The target is a TRASH domain-containing protein from the PVC group of bacteria, and the sequence used here may be just one domain of it.

Target sequence: MKILQLTAFLALSGSLLFTSSCGEAVSAKPYPLDTCLVSGEKLGEMGAPVVINHEGQEIKFCCKSCLPDFKEDPAKYLKKLTEKKD

The binder is an antibody Fv with a heavy chain, VH, and a light chain, VL.

Starting design: VH: QVQLQQPGTDLVKPGASVKLSCKASGYTSKWVQIHWVKQRPGQGLEWIGNINLEKGYTNQNEKFKNKATLTVDKSSSTAYMHLSSLTSEDSAVYYCAILGQIDDYWGQGTTLTVSS VL: DIVMTQSQKFMSTSVGDRVSVTCKASQNVGNYLAWYQQKPGQSPKALIYSATKRHSGVPDRFTGSGSGTDFTLTISDVQSEDLTEYFCEQNYSEPWTFGGGTKLEIK

Predicted complex (target, then binder):
Amino acid sequence: MKILQLTAFLALSGSLLFTSSCGEAVSAKPYPLDTCLVSGEKLGEMGAPVVINHEGQEIKFCCKSCLPDFKEDPAKYLKKLTEKKD
Amino acid sequence: QVQLQQPGTDLVKPGASVKLSCKASGYTSKWVQIHWVKQRPGQGLEWIGNINLEKGYTNQNEKFKNKATLTVDKSSSTAYMHLSSLTSEDSAVYYCAILGQIDDYWGQGTTLTVSS
Amino acid sequence: DIVMTQSQKFMSTSVGDRVSVTCKASQNVGNYLAWYQQKPGQSPKALIYSATKRHSGVPDRFTGSGSGTDFTLTISDVQSEDLTEYFCEQNYSEPWTFGGGTKLEIK
């Protein structure tokens, strides 16, 4: 049971309710690159990519070591995603 | 050519600490992670964690978070693993490696013996 | 932790034979599976990454197969230098974990 997680009912977990739904599968735009957003290294060469959902956009990194850099200045890296610009 | 240099042996007493080194050279990637792996006879291989050589960011096996501390000296391209409160369970060969790339590179390992 | 099981600790074979070393993951690791060779007194040497892809310089007689939970390293036309130990490793989820090893011995 779960979901909806995030925001709307951060208020809760507890139970249920929700319906459905459901979350993850619908809420994120696919990551369009085959390289790590921070390091530029090809994905998969350092094990399974690290995947997060940042404000409705799927983001992939070559490893967990990229997360601190991304979190410090997301806008710096999000520029690489032309789909995030208007 | 990538090389990882490790000292061959270290002998220490129980309760002490030791700092193992791994000097990297010849790599071309801007994002290099040094992995540490423990091998005891009969126990196989255990992943301890890794450290980013440039930034010093670490990812570590929770099993070792109170035993091993990973650091780097970027100016000498050297990664270090500090092992504390040594017991006989810490006697092993410790490898450093660059893993997860199309090719892999391993140091020759440091044999640590903890003996009273 | 994901447990990697190599059910046979020892396998007997002869030069020129075909032998298969198996590895089972306790949960789905996709294709994030590597195979290593280790000779006595030496560091491990990577043979296969991404379950099926050979590292540079690895002879064609080494073939990786499988995905998900069941993986196989097959050595065709076994050479005398292949009579040593093999480990699988998953790099799908931290902590990365290794199989217990399979040692190939002469029959």

The site comprises target loop residues S39 to E41, G44 to P49, C62 and C63, together with the helical residues K64, S65, P68 and D69. Numbering is sequential along each chain, and binder residues carry the prefix VH or VL. All structures and binding effects are computed, not measured.

## Design 1

The edits are VH Y57H, VH G100Q and VL Y92P. VH Y57, in CDR-H2, packs against target S65 and P68 and hydrogen bonds to D69. VH G100, in CDR-H3, makes a backbone hydrogen bond with target M46, while VL Y92, in CDR-L3, grazes A48.

This variant is predicted to bind less tightly than the running best, the starting design. Its pose is uncertain, and no single edit can be blamed.

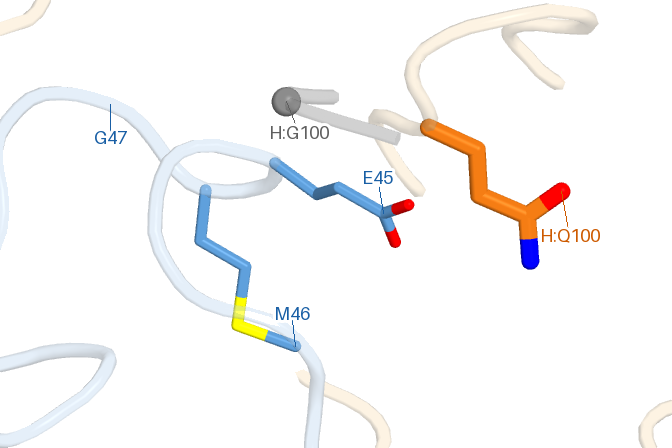
VH G100Q laid onto the earlier pose near target E45, M46 and G47, with the old side chain gray, the new one orange and target residues blue. The close-ups each come from a single predicted structure, whose polar contacts are dashed; the text counts only contacts that most of the models share.

## Design 2

VH Y57I and VL Y92L revisit two of those positions. They come with VH N59S, which replaces a CDR-H2 asparagine resting against target K64.

With these edits, predicted affinity holds about level, and the starting design stays. VH I57 keeps the packing on S65 and P68 without the bond to D69, VH S59 hydrogen bonds to K64, and VL L92 still grazes A48. Hydrophobic bulk may be enough at VH 57, though gains and losses elsewhere could be cancelling.

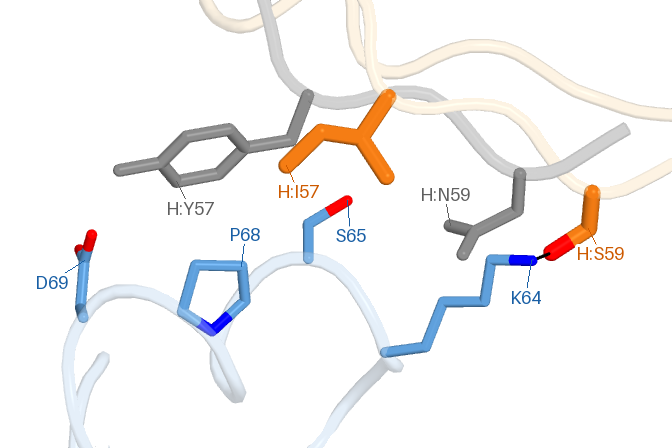
VH Y57I and N59S with target K64, S65, P68 and D69.

## Design 3

VH S29D replaces a CDR-H1 serine that hydrogen bonds to target E41. VH Y57S removes the ring lying against S65 and P68.

Here the pair lowers predicted binding, and no reliable pose emerges. Aspartate might repel E41, and serine would cover little of P68, but these effects are not separated.

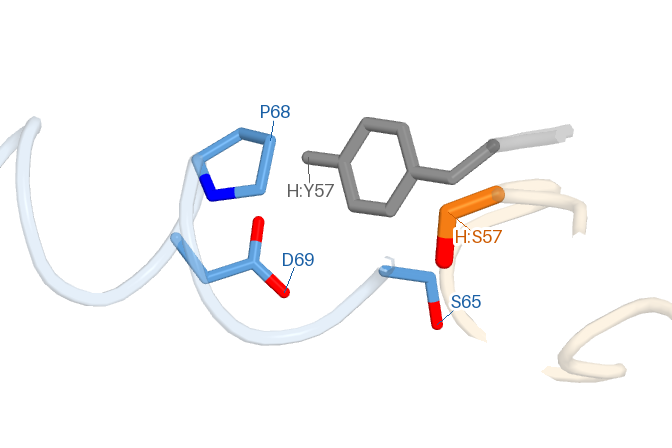
VH Y57S with target S65, P68 and D69.

## Design 4

VH Q101Y changes a CDR-H3 glutamine whose backbone hydrogen bonds to that of target E45.

The variant is expected to bind less tightly than the running best, and its placement is uncertain. Tyrosine could make the same backbone bond, so the contacts do not explain the loss.

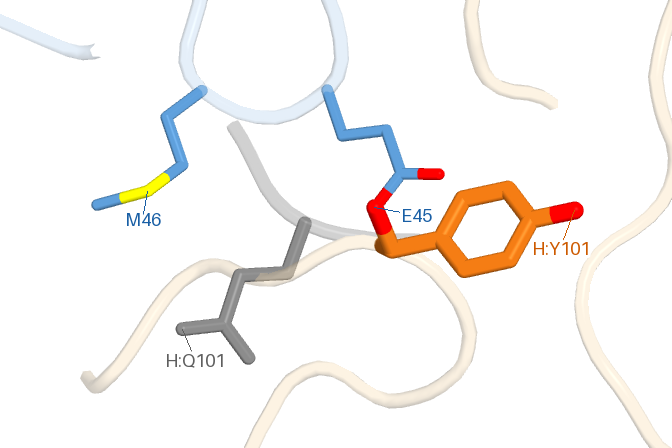
VH Q101Y with target E45 and M46.

## Design 5

VH Q33L replaces a CDR-H1 glutamine that packs against target C63. VL Y92M changes the tyrosine at the edge of A48.

As a result, predicted affinity increases greatly, and both edits enter the running best. VH L33 touches M46 as well as C63, whereas VL M92 only brushes A48. VH N52 gains a hydrogen bond to S65, and VH Q101 loses its bond to E45. A nonpolar leucine between two sulfur-containing residues is the likeliest explanation, although it is not tested alone.

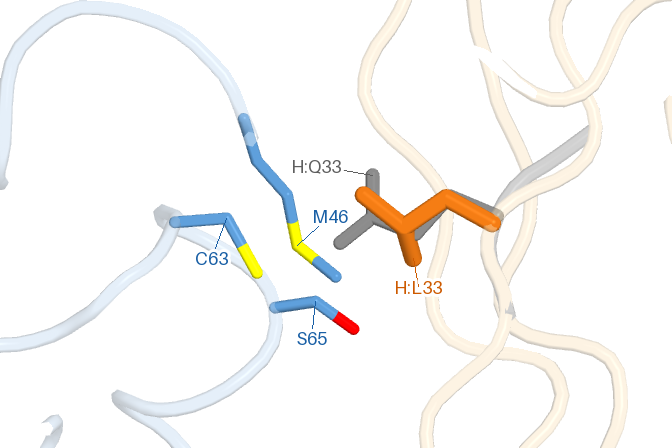
VH Q33L with target M46, C63 and S65.

## Design 6

VL N91S shortens a CDR-L3 asparagine that packs on target G47 and shares a backbone hydrogen bond with A48.

Here the edit lowers computed binding. Serine keeps the backbone bond but loses G47, and added VH contacts with E45 and C63 do not compensate. Glycine leaves the target backbone exposed, and the longer asparagine probably covers it better.

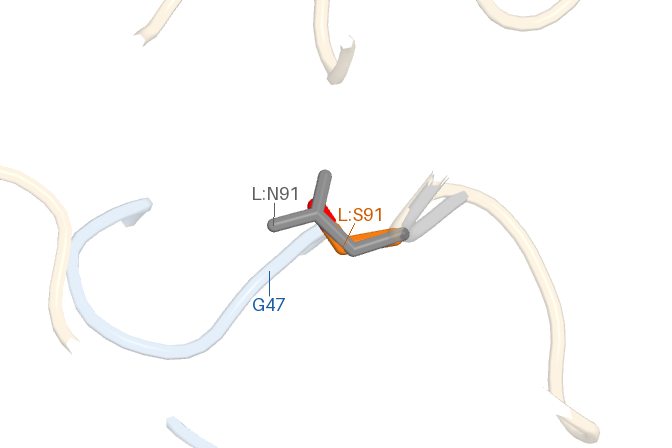
VL N91S with target G47.

## Design 7

VH N52D alters the CDR-H2 asparagine that now hydrogen bonds to target S65. VH I102T changes a CDR-H3 residue with no consistent target contact.

This variant is predicted to bind far less tightly than the running best. With two edits and no dependable pose, the cause remains open.

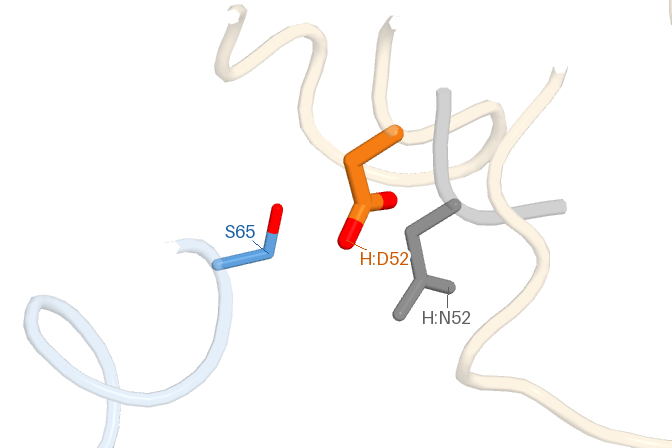
VH N52D with target S65.

## Design 8

VH N52D is made alone, exchanging the amide that bonds to S65 for a carboxylate.

As a result, predicted affinity decreases sharply, again without a settled pose. This edit is therefore sufficient for a large loss. Since the two side chains are nearly the same shape, the negative charge or the missing hydrogen bond donor is probably responsible.

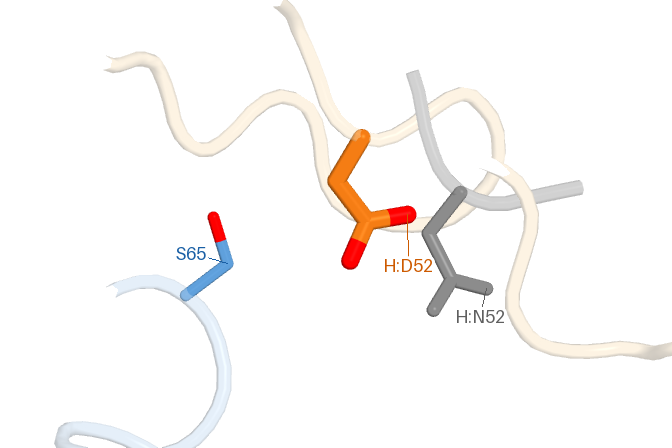
VH N52D on its own, with target S65.

## Design 9

VH L33V shortens the leucine against target M46 and C63. VH Y57H replaces the tyrosine that lies along S65, P68 and D69 and hydrogen bonds to D69.

Here the pair greatly lowers predicted binding and leaves the pose unresolved. Valine has less reach and histidine is smaller and more polar, so either could weaken the packing.

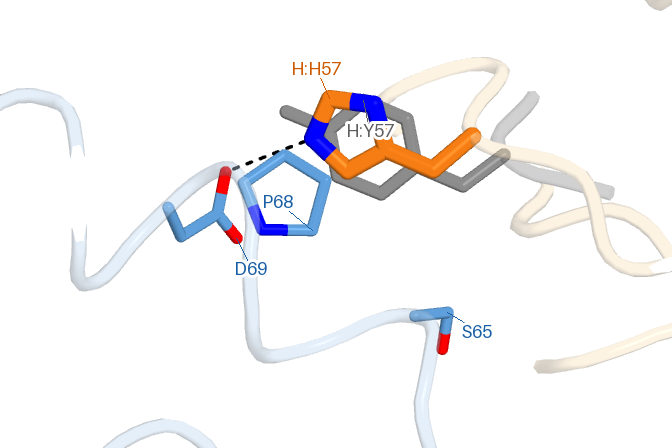
VH Y57H with target S65, P68 and D69.

## Design 10

VH W31V replaces a CDR-H1 tryptophan that packs on target V38, S39, S65 and C66. VL G30N changes a CDR-L1 position with no stable contact, and VL M92Y restores the tyrosine beside A48.

The variant is predicted to bind more tightly than the running best and takes its place, with all three edits. VH V31 packs on M46, and both it and VH K30 make backbone hydrogen bonds to E41, which loses its bond to VH S29. VH Q101 regains its bond to E45, while the edited VL positions remain peripheral. The smaller valine may let CDR-H1 settle against E41, but its contribution is not isolated.

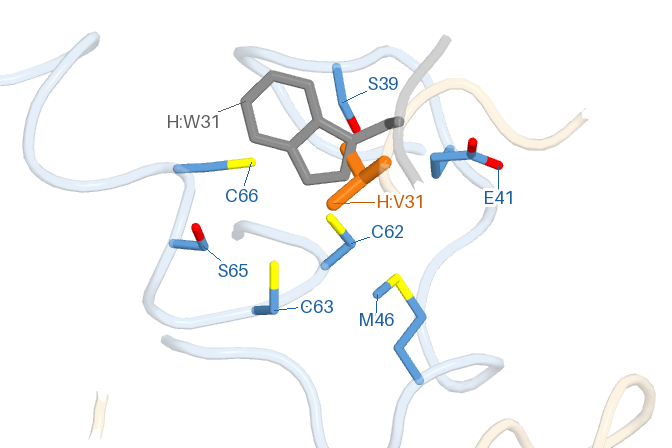
VH W31V with target S39, E41, M46, C62, C63, S65 and C66.

## Design 11

VH N52D is made on the new running best, where the asparagine still hydrogen bonds to target S65.

As a result, modelled affinity falls steeply. Aspartate bonds to S65 and packs against it, but the pose shifts, separating VH V31 from M46 and removing the packing of VH Q101 on E45. Keeping a bond to S65 is evidently not enough. A carboxylate may be costly to bury at a site that already carries several acidic residues.

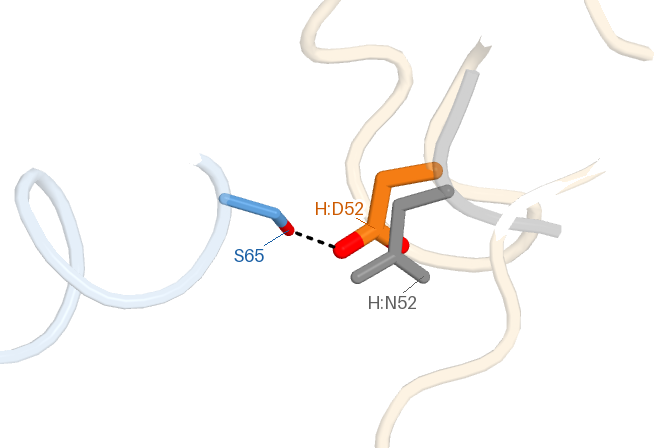
VH N52D in this background, with target S65.

## Design 12

VH N52T changes the same partner of S65. VL Y32S removes a CDR-L1 ring that lies across target G47, A48 and P49, and VL Y92R puts a positive charge beside A48.

Here the edits greatly lower predicted binding, and the binder cannot be placed reliably. Losing the ring's broad contact is a plausible cause, but the other edits may contribute.

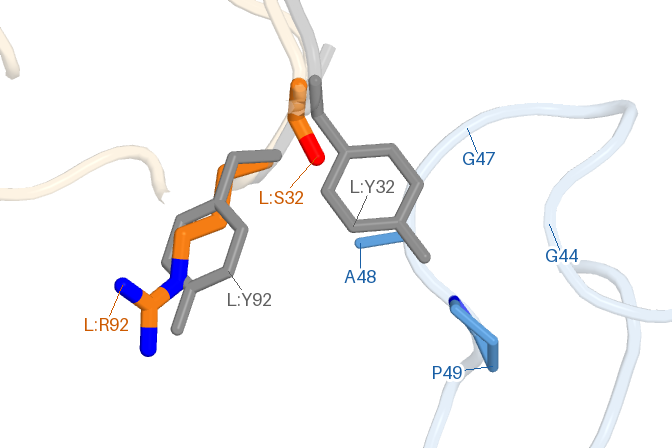
VL Y32S and Y92R laid onto the earlier pose near target G44, G47, A48 and P49.

## Design 13

VH K30R replaces the CDR-H1 lysine that packs on target E41 and bonds to it through the backbone. VH L33A trims the leucine against M46 and C63, and VH N59D changes the asparagine against K64.

This variant is expected to bind far less tightly than the running best, with no trustworthy pose. Arginine near E41 and aspartate near K64 both look complementary in charge. A gap left by alanine might outweigh that, though the edits cannot be judged separately.

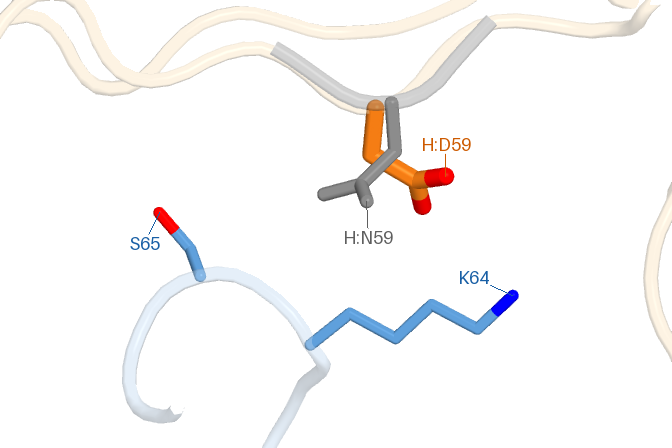
VH N59D laid onto the earlier pose near target K64 and S65.

## Design 14

VH K30N alone replaces the lysine against target E41 with a shorter, neutral residue.

As a result, predicted affinity decreases greatly. VH N30 leaves E41 and barely reaches S39. VH S29 recovers its bond to E41, but VH V31 moves from M46 to S39, and the hydrogen bonds from VH Y57 to D69 and VH Q101 to E45 disappear. Lysine's particular shape and charge probably help hold CDR-H1 in position.

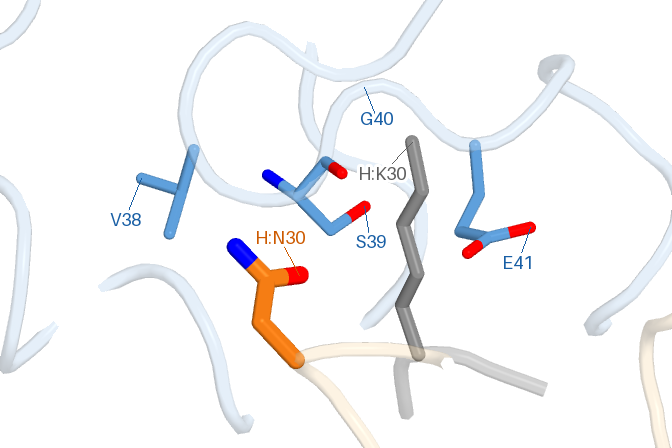
VH K30N with target V38, S39, G40 and E41.

## Design 15

VH G100R adds a long, positive side chain to CDR-H3, where glycine now only skims target E45.

Here the edit raises predicted binding and is carried forward. Arginine forms a salt bridge with E41 and packs on E45 and M46. Its charged tip likely suits the acidic loop while its aliphatic stem adds packing. The loss in design 1 therefore need not mean that this position lacks room for a side chain.

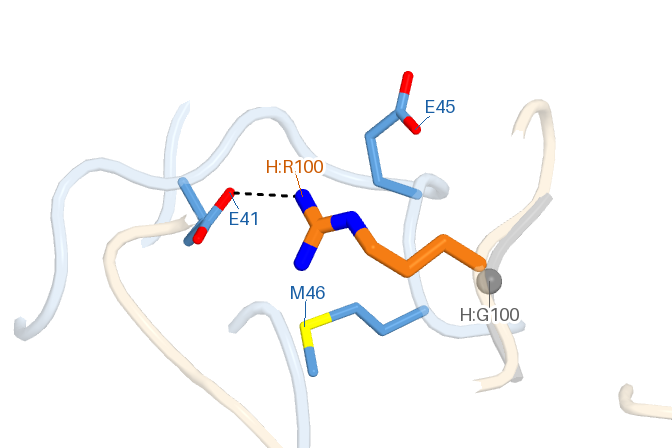
VH G100R with target E41, E45 and M46.

## What the target favors

Design 15 is the best overall, with a confidently modelled interface and predicted binding far stronger than at the start. Its net edits are VH W31V, Q33L and G100R, and VL G30N.

Final design: VH: QVQLQQPGTDLVKPGASVKLSCKASGYTSKVVLIHWVKQRPGQGLEWIGNINLEKGYTNQNEKFKNKATLTVDKSSSTAYMHLSSLTSEDSAVYYCAILRQIDDYWGQGTTLTVSS VL: DIVMTQSQKFMSTSVGDRVSVTCKASQNVNNYLAWYQQKPGQSPKALIYSATKRHSGVPDRFTGSGSGTDFTLTISDVQSEDLTEYFCEQNYSEPWTFGGGTKLEIK

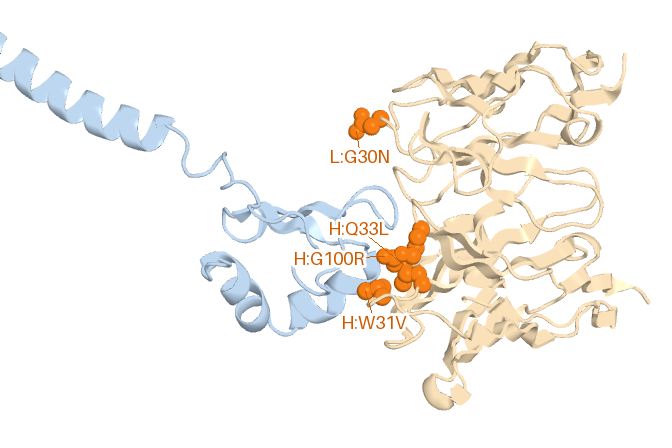
The final complex, with the target pale blue, the binder pale orange and side chains that differ from the start as orange spheres.

The predictions favor positive side chains at the acidic target loop, with lysine at VH 30 and arginine at VH 100 both meeting E41. Beside them, M46 and C63 appear to suit nonpolar packing: leucine at VH 33 touches both, while valine at VH 31 and tryptophan at VL 96 touch M46. The evidence for that leucine and valine comes from combined edits.

Along the target helix, the models favor neutral asparagine at VH 52 for S65 and a bulky, largely hydrophobic residue at VH 57 for P68. The salt bridges from VH K55 to D69 and VL E94 to K64 are present at both start and finish but are never tested. Target G47 and A48 are covered by VL Y32 and N91, while VL 92 sits at the rim and seems more tolerant.

The clearest edits to avoid, each lowering predicted binding alone, are VH N52D, K30N and Q101Y, and VL N91S. Shrinking VH L33, VH Y57 or VL Y32 to a small residue also looks unfavorable, though less certainly, because those changes always come with others.